Scientist: The target is the cell division protein ZapA from Clostridia, possibly just one domain of it: MKNRIKISVDGKSFTLVGEETEAHMQAVAAYIHKKIGEIRTNAAAVKLDTSLAYVLAALNVADDYFKEKDKNAELEGRNLGLRARLEELTSQLDKTKAELDEAKAELVELTDDQWQETAGQLVLNQKEETVSRGDEEDQKLPPGDLKVADLNSTDSNAMSLKGGQTGKNAAKKSKKDKYRRR

The starting design is a 64-residue minibinder: SLKEELRALMEEGREAAKNGEDVSDILEDALDTFFEIMESGEYSEEENEKIFREFIKFLKFLLQ

Folding the sequences together gives this model.
């Protein structure tokens, strides 16, 4: 939608047509008005007419633009660096999780071998007594994801009752905000 | 070169301003030379930006 907006700059009125909001265009007008006023106030060594004041104000506005351009380039570089670091840390986390899962699988296998080597009559009784570490009814991980409450042997008393591990198939997620400047 | 001409005008203007002299004619000549540089295509965009930044510093010195 095209907007028709009347602004005032240096005592002159203009009607502008564009897609910007009135609030935006009034801010632009105020900014330019301020720049012109600064030039008129600070011109002790220069005889100013209106044409010269406007050229000097325009050059100062262009300077502000180049300064913001430099800042934006710096911020974009920082953003790229942070993204590269995030990818590296994510990769390290995935590797550590995979190593942890492998270690857990080995531990389970070793424990199962021990039970098969001992007398069979103990297995069912211990199953009742050990009611679980990571007892299935509740070992959900609230932190957005999952699962396992396998640190039940960290505190000897809490570990006699463990809660569960549920296989949840989350929908595919992937919402990443990517910031690119063009 | 136009770039050397601009720098000479800027130095002249800074000296005149330090002496309390009217710098209006020097400033107008410097503005004309600056815009001639920007319109000439003689320098790269990167060099034009550097010249612009130098010129802005000069303007701010005169108008302080």

Where do they meet?

Colleague: The binder's second and third helices cover a hydrophobic stretch of ZapA that includes Val55, Leu56, Leu59 and Phe66. The target's Asp63 and Asp70 offer salt bridges, and its loop from Ala45 to Lys47 offers backbone hydrogen bonds. All structures and binding outcomes here are predictions, with no measurements behind them.

Scientist: What happens with Arg14 to Lys, Phe35 to Leu and Arg53 to Lys, one mutation in each binder helix?

Colleague: That candidate is expected to be a weaker binder, so the start remains the parent sequence. Phe35 originally rests on the target's Val55 and Arg53 pairs with its Asp70, while Arg14 has no lasting contact. The candidate cannot be placed reliably, leaving the cause open.

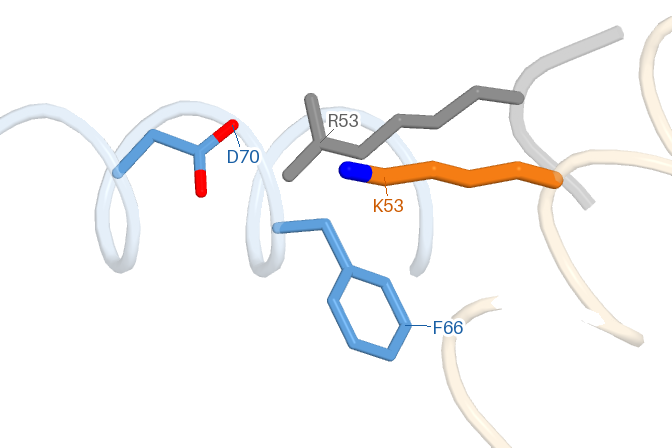
Arg53 to Lys, with the old side chain gray, the new one orange and the target's Phe66 and Asp70 blue. These views use one predicted model apiece and draw its polar contacts as dashes; a bond that most other predictions lack is treated as absent in the text.

Scientist: And Ser24 to Thr, in the second helix?

Colleague: A stronger binder is expected, and this becomes the parent sequence. Threonine keeps serine's hydrogen bond to the backbone of the target's Lys47 and adds packing against its Val46, probably through the extra methyl group.

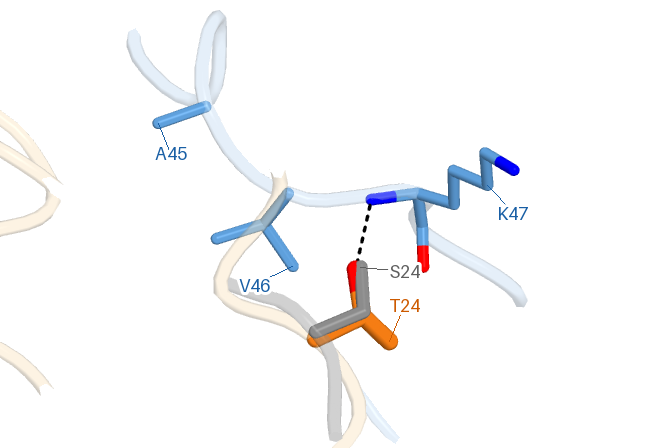
Ser24 to Thr beside the target's Ala45, Val46 and Lys47.

Scientist: What about Phe35 to Tyr with Glu49 to Phe, in the second and third helices?

Colleague: The pair is expected to make a weaker binder and is dropped. Phe49 lies against the target's Phe66, as glutamate does, but Tyr35 only grazes its Val55. A hydroxyl may suit that nonpolar patch poorly, though either mutation could be responsible.

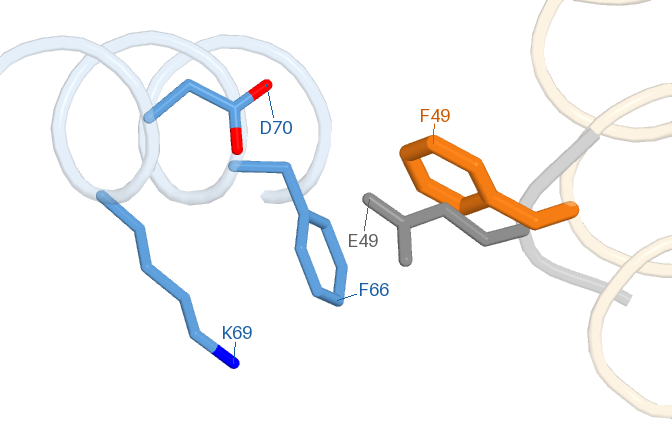
Glu49 to Phe near the target's Phe66, Lys69 and Asp70.

Scientist: How about Asp22 to Ser, in the loop before the second helix, with Arg53 to Leu?

Colleague: This is expected to be a far weaker binder, and neither mutation stays. In the parent sequence, Asp22 brushes the target's Ala45 and Lys47, and Arg53 pairs with its Asp70. Leucine cannot form that salt bridge, but with no dependable structure for the candidate, this explanation is tentative.

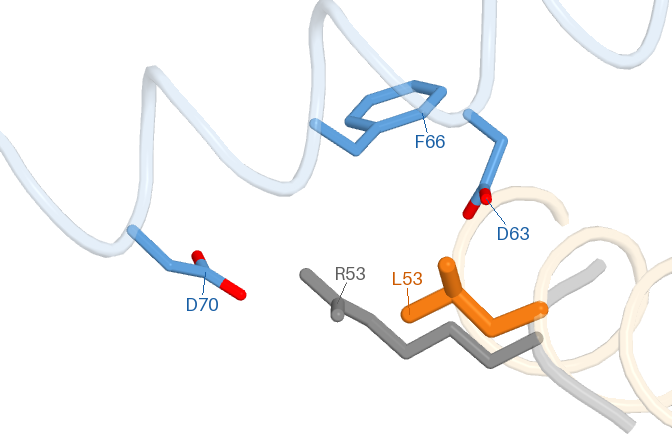
Arg53 to Leu with the target's Asp63, Phe66 and Asp70.

Scientist: Near the binder's C-terminus, what do Leu59 to Thr, Lys60 to Trp and Gln64 to Tyr do?

Colleague: Predicted binding is about the same, so the parent sequence stands. Thr59 keeps the target's Leu56 but loses its Leu59. Trp60 trades a salt bridge with the target's Asp63 for packing there and a hydrogen bond to its Asn60, while Tyr64 settles onto its Asn42. Gains and losses may cancel.

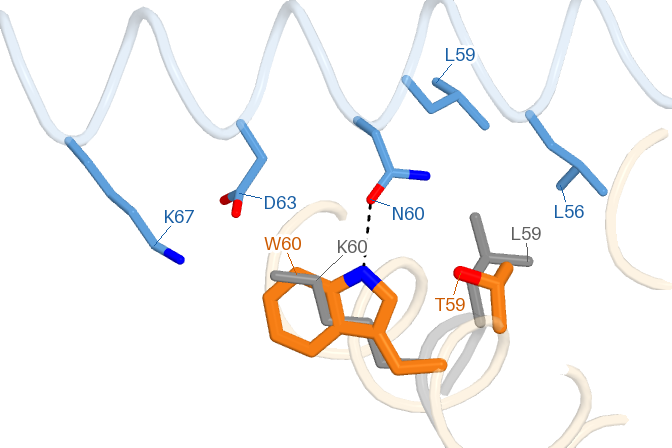
Lys60 to Trp and Leu59 to Thr by the target's Leu56, Leu59, Asn60 and Asp63.

Scientist: And Val23 to Ala, in the loop, with Leu59 to Ile?

Colleague: Together they are expected to give a stronger binder, and both are kept. Ala23 retains the backbone hydrogen bond with the target's Ala45 but loses the packing there. Ile59 holds the target's Leu56 and releases its Leu59. Elsewhere, the binder's Leu63 reaches the target's Ile39, and the binder's Glu49 leaves the target's Phe66. These contacts don't clearly explain the gain.

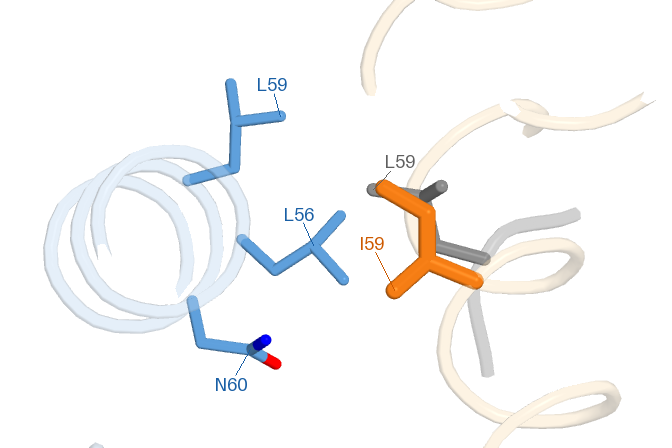
Leu59 to Ile with the target's Leu56, Leu59 and Asn60.

Scientist: What of Phe34 to Ile and Phe35 to Met in the second helix, plus Phe55 to Leu in the third?

Colleague: The expectation is a weaker binder, so the phenylalanines stay. Phe35 sits against the target's Val55, and the other two skim its Leu59. None of the replacements holds a contact. Despite new packing elsewhere, the rings probably fill this space better or support the binder's fold.

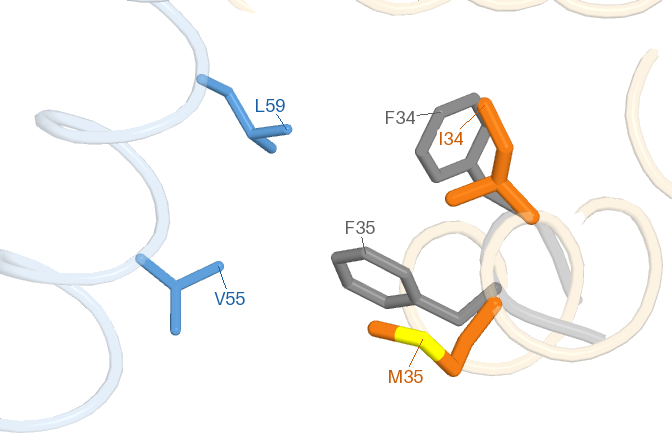
Phe35 to Met and Phe34 to Ile near the target's Val55 and Leu59.

Scientist: How do Glu21 to Asp and Asp22 to His in the loop fare, with Leu62 to Ser in the third helix?

Colleague: They are expected to produce a much weaker binder and are discarded. Histidine removes the negative charge that now pairs with the target's Lys47, while Glu21 and Leu62 have only glancing contacts to lose. That salt bridge is a plausible cause, but the candidate's position is too uncertain to tell.

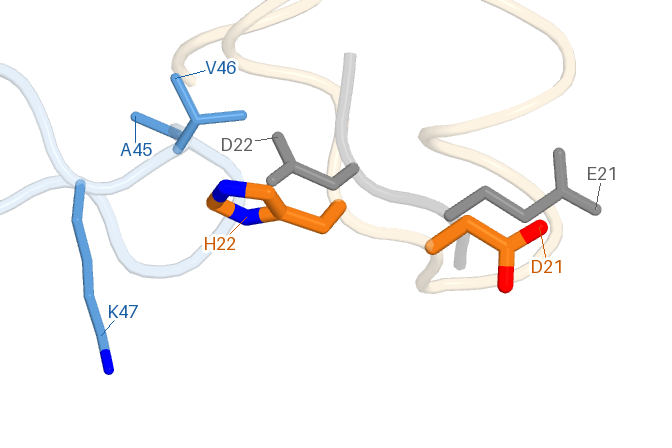
Asp22 to His and Glu21 to Asp by the target's Ala45, Val46 and Lys47.

Scientist: What about Arg7 to Ala, in the first helix?

Colleague: An equally strong binder is expected, roughly, and the mutation isn't adopted. Neither side chain engages ZapA steadily. The binder's Leu31 and Leu63 pick up the target's Val55 and Asn42, respectively, without evident benefit.

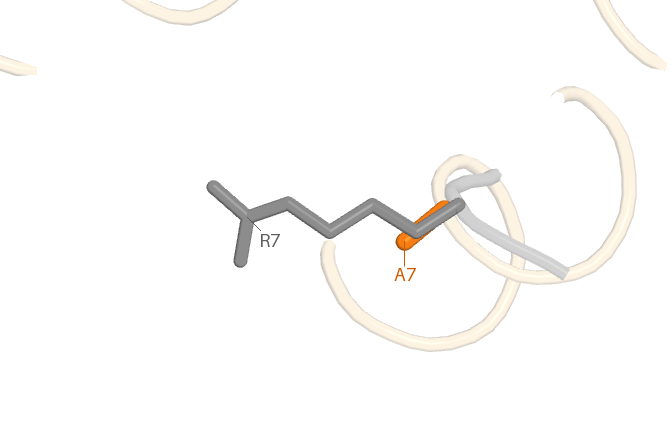
Arg7 to Ala, with no target residue near enough to show.

Scientist: And Arg53 to Lys alone?

Colleague: Expected binding hardly moves, and arginine stays. Either positive side chain pairs with the target's Asp70. That suggests the first candidate suffers from its other mutations, or from the combination.

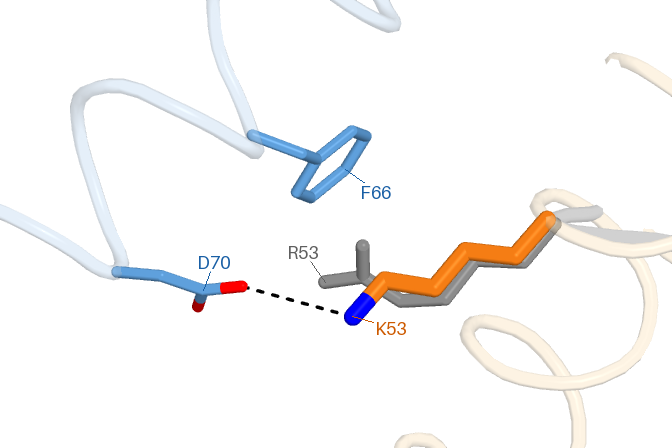
Arg53 to Lys beside the target's Phe66 and Asp70.

Scientist: What does Leu63 to Phe do, at the end of the third helix?

Colleague: It is expected to yield a stronger binder and joins the parent sequence. Leucine touches the target's Ile39 and Ala43. Phenylalanine keeps both and reaches the target's Asn42, Val46, Leu48 and Leu56, so the larger ring seems to fill a mostly nonpolar pocket. The binder's Ile59 also gains the target's Leu59.

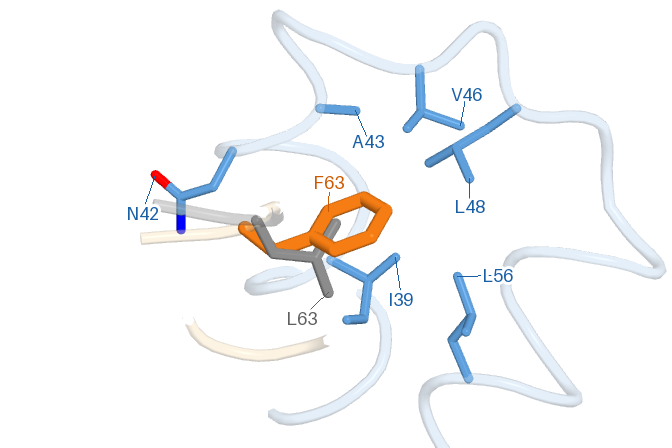
Leu63 to Phe among the target's Ile39, Asn42, Ala43, Val46, Leu48 and Leu56.

Scientist: How about Asp22 to Thr, with Arg53 to Tyr and Ile56 to Trp in the third helix?

Colleague: A far weaker binder is expected, so none is retained. The salt bridges to the target's Lys47 and Asp70 vanish, as does the one from the binder's Lys60 to the target's Asp63. Trp56 keeps isoleucine's contacts, touches the target's Asn60 and hydrogen-bonds to its Asp63, which apparently cannot compensate.

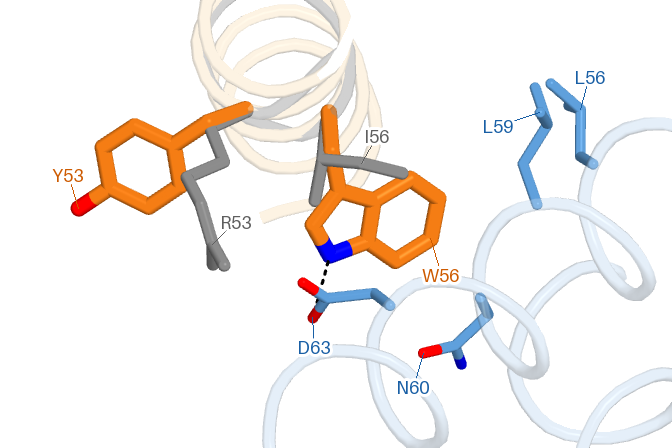
Ile56 to Trp and Arg53 to Tyr, with the old binder overlaid on the new pose, near the target's Leu59, Asn60 and Asp63.

Scientist: And Glu39 to Gly, in the second helix, with Ile56 to Val?

Colleague: This is expected to be a comparable binder, leaving the parent sequence unchanged. Binder position 39 has no stable contact either way. The shorter Val56 keeps the target's Asp63 but loses its Leu59, which the binder's Phe52 now touches.

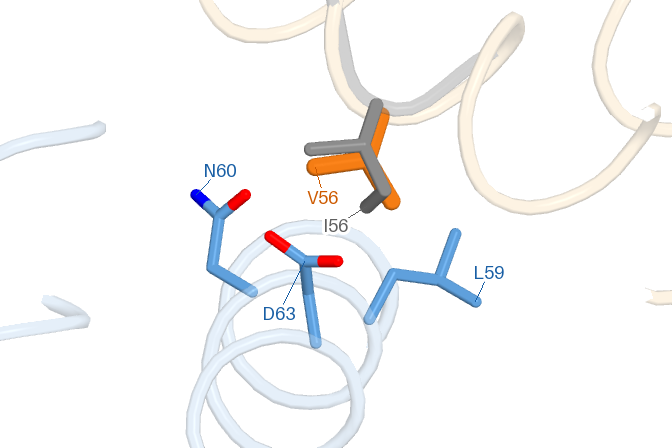
Ile56 to Val near the target's Leu59, Asn60 and Asp63.

Scientist: What about Ile56 to Val by itself?

Colleague: Again predicted binding is similar, and isoleucine stays. Valine gives up the same contact, while the binder's Phe52 gains the target's Phe66. Isoleucine's extra carbon looks dispensable.

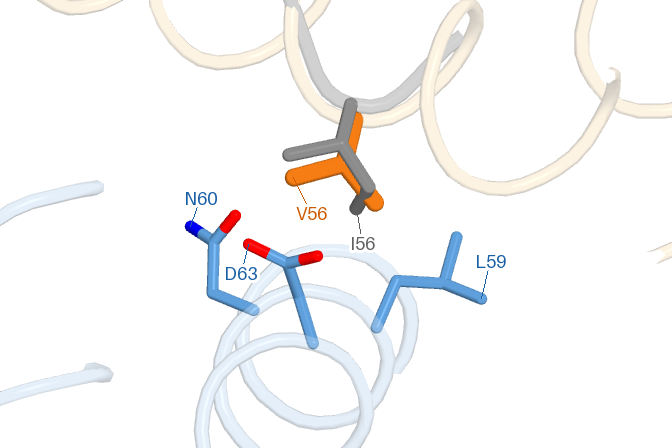
Ile56 to Val with the target's Leu59, Asn60 and Asp63.

Scientist: And Ile56 to Val with Lys18 to Arg, in the first helix?

Colleague: The candidate is expected to be neither stronger nor weaker, and is set aside. Neither residue at binder position 18 holds onto ZapA. Val56 behaves as before, and the binder's Phe52 meets both Leu59 and Phe66 of the target.

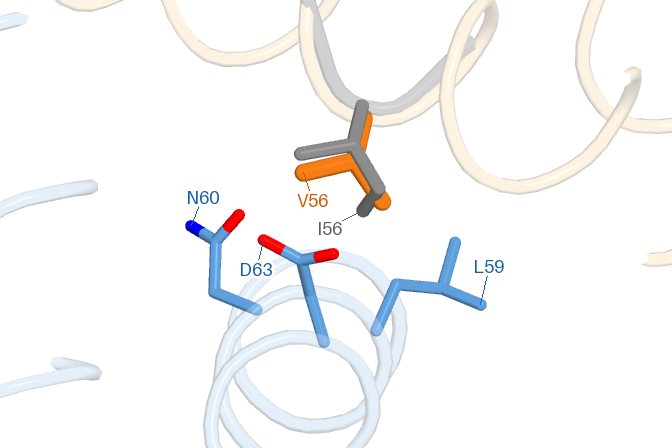
Ile56 to Val beside the target's Leu59, Asn60 and Asp63.

Scientist: What comes of Thr24 to Asp with Lys60 to His?

Colleague: That is expected to be a much weaker binder, and both are dropped. Asp24 still grips the target's Val46 and Lys47, but the binder's Asp22 loses its salt bridge to that lysine. His60 hydrogen-bonds to the target's Asn60 instead of pairing with its Asp63. Hydrophobic contacts also shift, though the lost charge pairs may matter more.

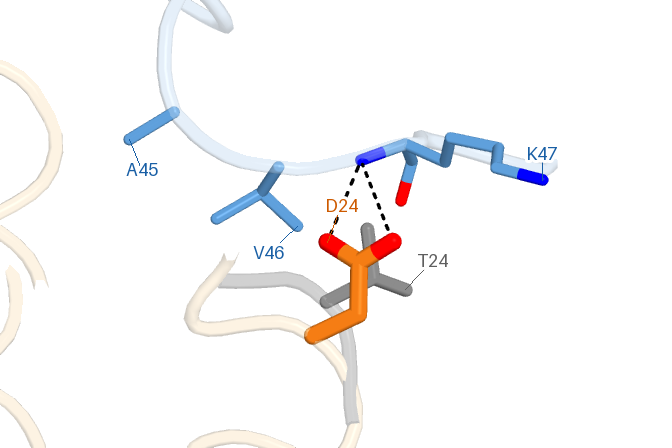
Thr24 to Asp by the target's Ala45, Val46 and Lys47.

Scientist: How do Arg7 to Ala, Glu49 to Met and Ile56 to Val do together?

Colleague: They are expected to make a stronger binder, and all are kept. Met49 lies against the target's Phe66, whereas Glu49 has no steady contact in the parent sequence. Ala7 stays clear of ZapA, and Val56 keeps only the target's Asp63. Those two look neutral separately, so a flexible, nonpolar methionine on the ring is the likeliest cause, though it is never tried alone.

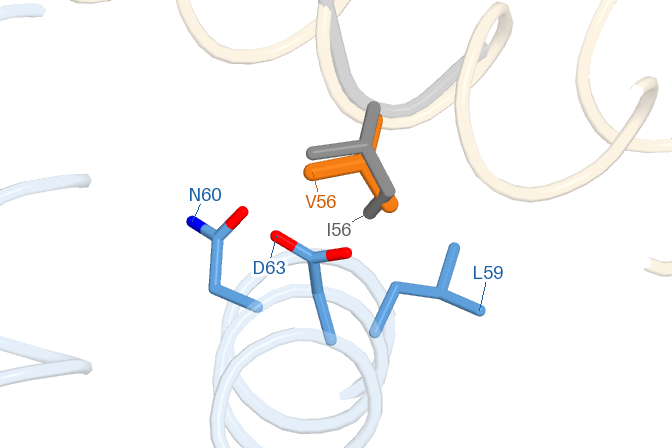
Ile56 to Val alongside the target's Leu59, Asn60 and Asp63.

Scientist: Which design is best overall?

Colleague: That last candidate, which is expected to be a far stronger binder than the start. It carries Arg7 to Ala, Val23 to Ala, Ser24 to Thr, Glu49 to Met, Ile56 to Val, Leu59 to Ile and Leu63 to Phe: SLKEELAALMEEGREAAKNGEDATDILEDALDTFFEIMESGEYSEEENMKIFREFVKFIKFLFQ

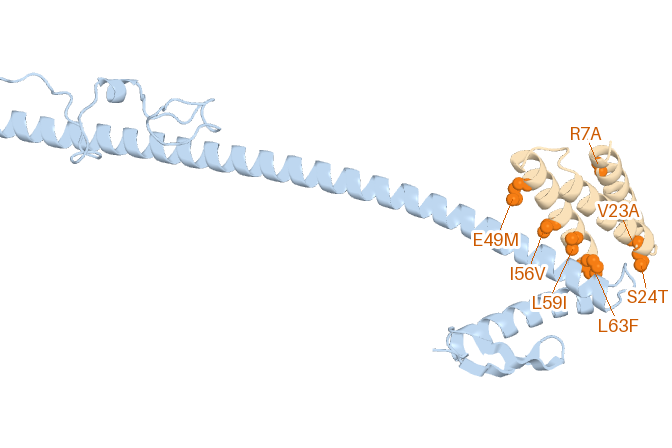
The final complex, with the target pale blue, the binder pale orange and side chains that differ from the start as orange spheres.

Scientist: So what does this target want from a binder?

Colleague: The predictions favor a hydrophobic face anchored by charge pairs. The clearest preferences are phenylalanine at binder position 63, in the pocket around the target's Ile39 and Leu48, and threonine at 24, against the target's loop. The binder's Leu27, Leu31, Phe34, Phe35, Phe52, Phe55 and Ile59 cover the patch around the target's Val55, Leu56 and Leu59. Methionine appears to suit binder position 49, and either valine or isoleucine serves at 56.

They also favor the binder's Asp22, Lys60 and a positive residue at 53, facing the target's Lys47, Asp63 and Asp70, respectively. Although the evidence comes from combined mutations, they argue against replacing Phe35 or giving up those salt bridges, especially several at once.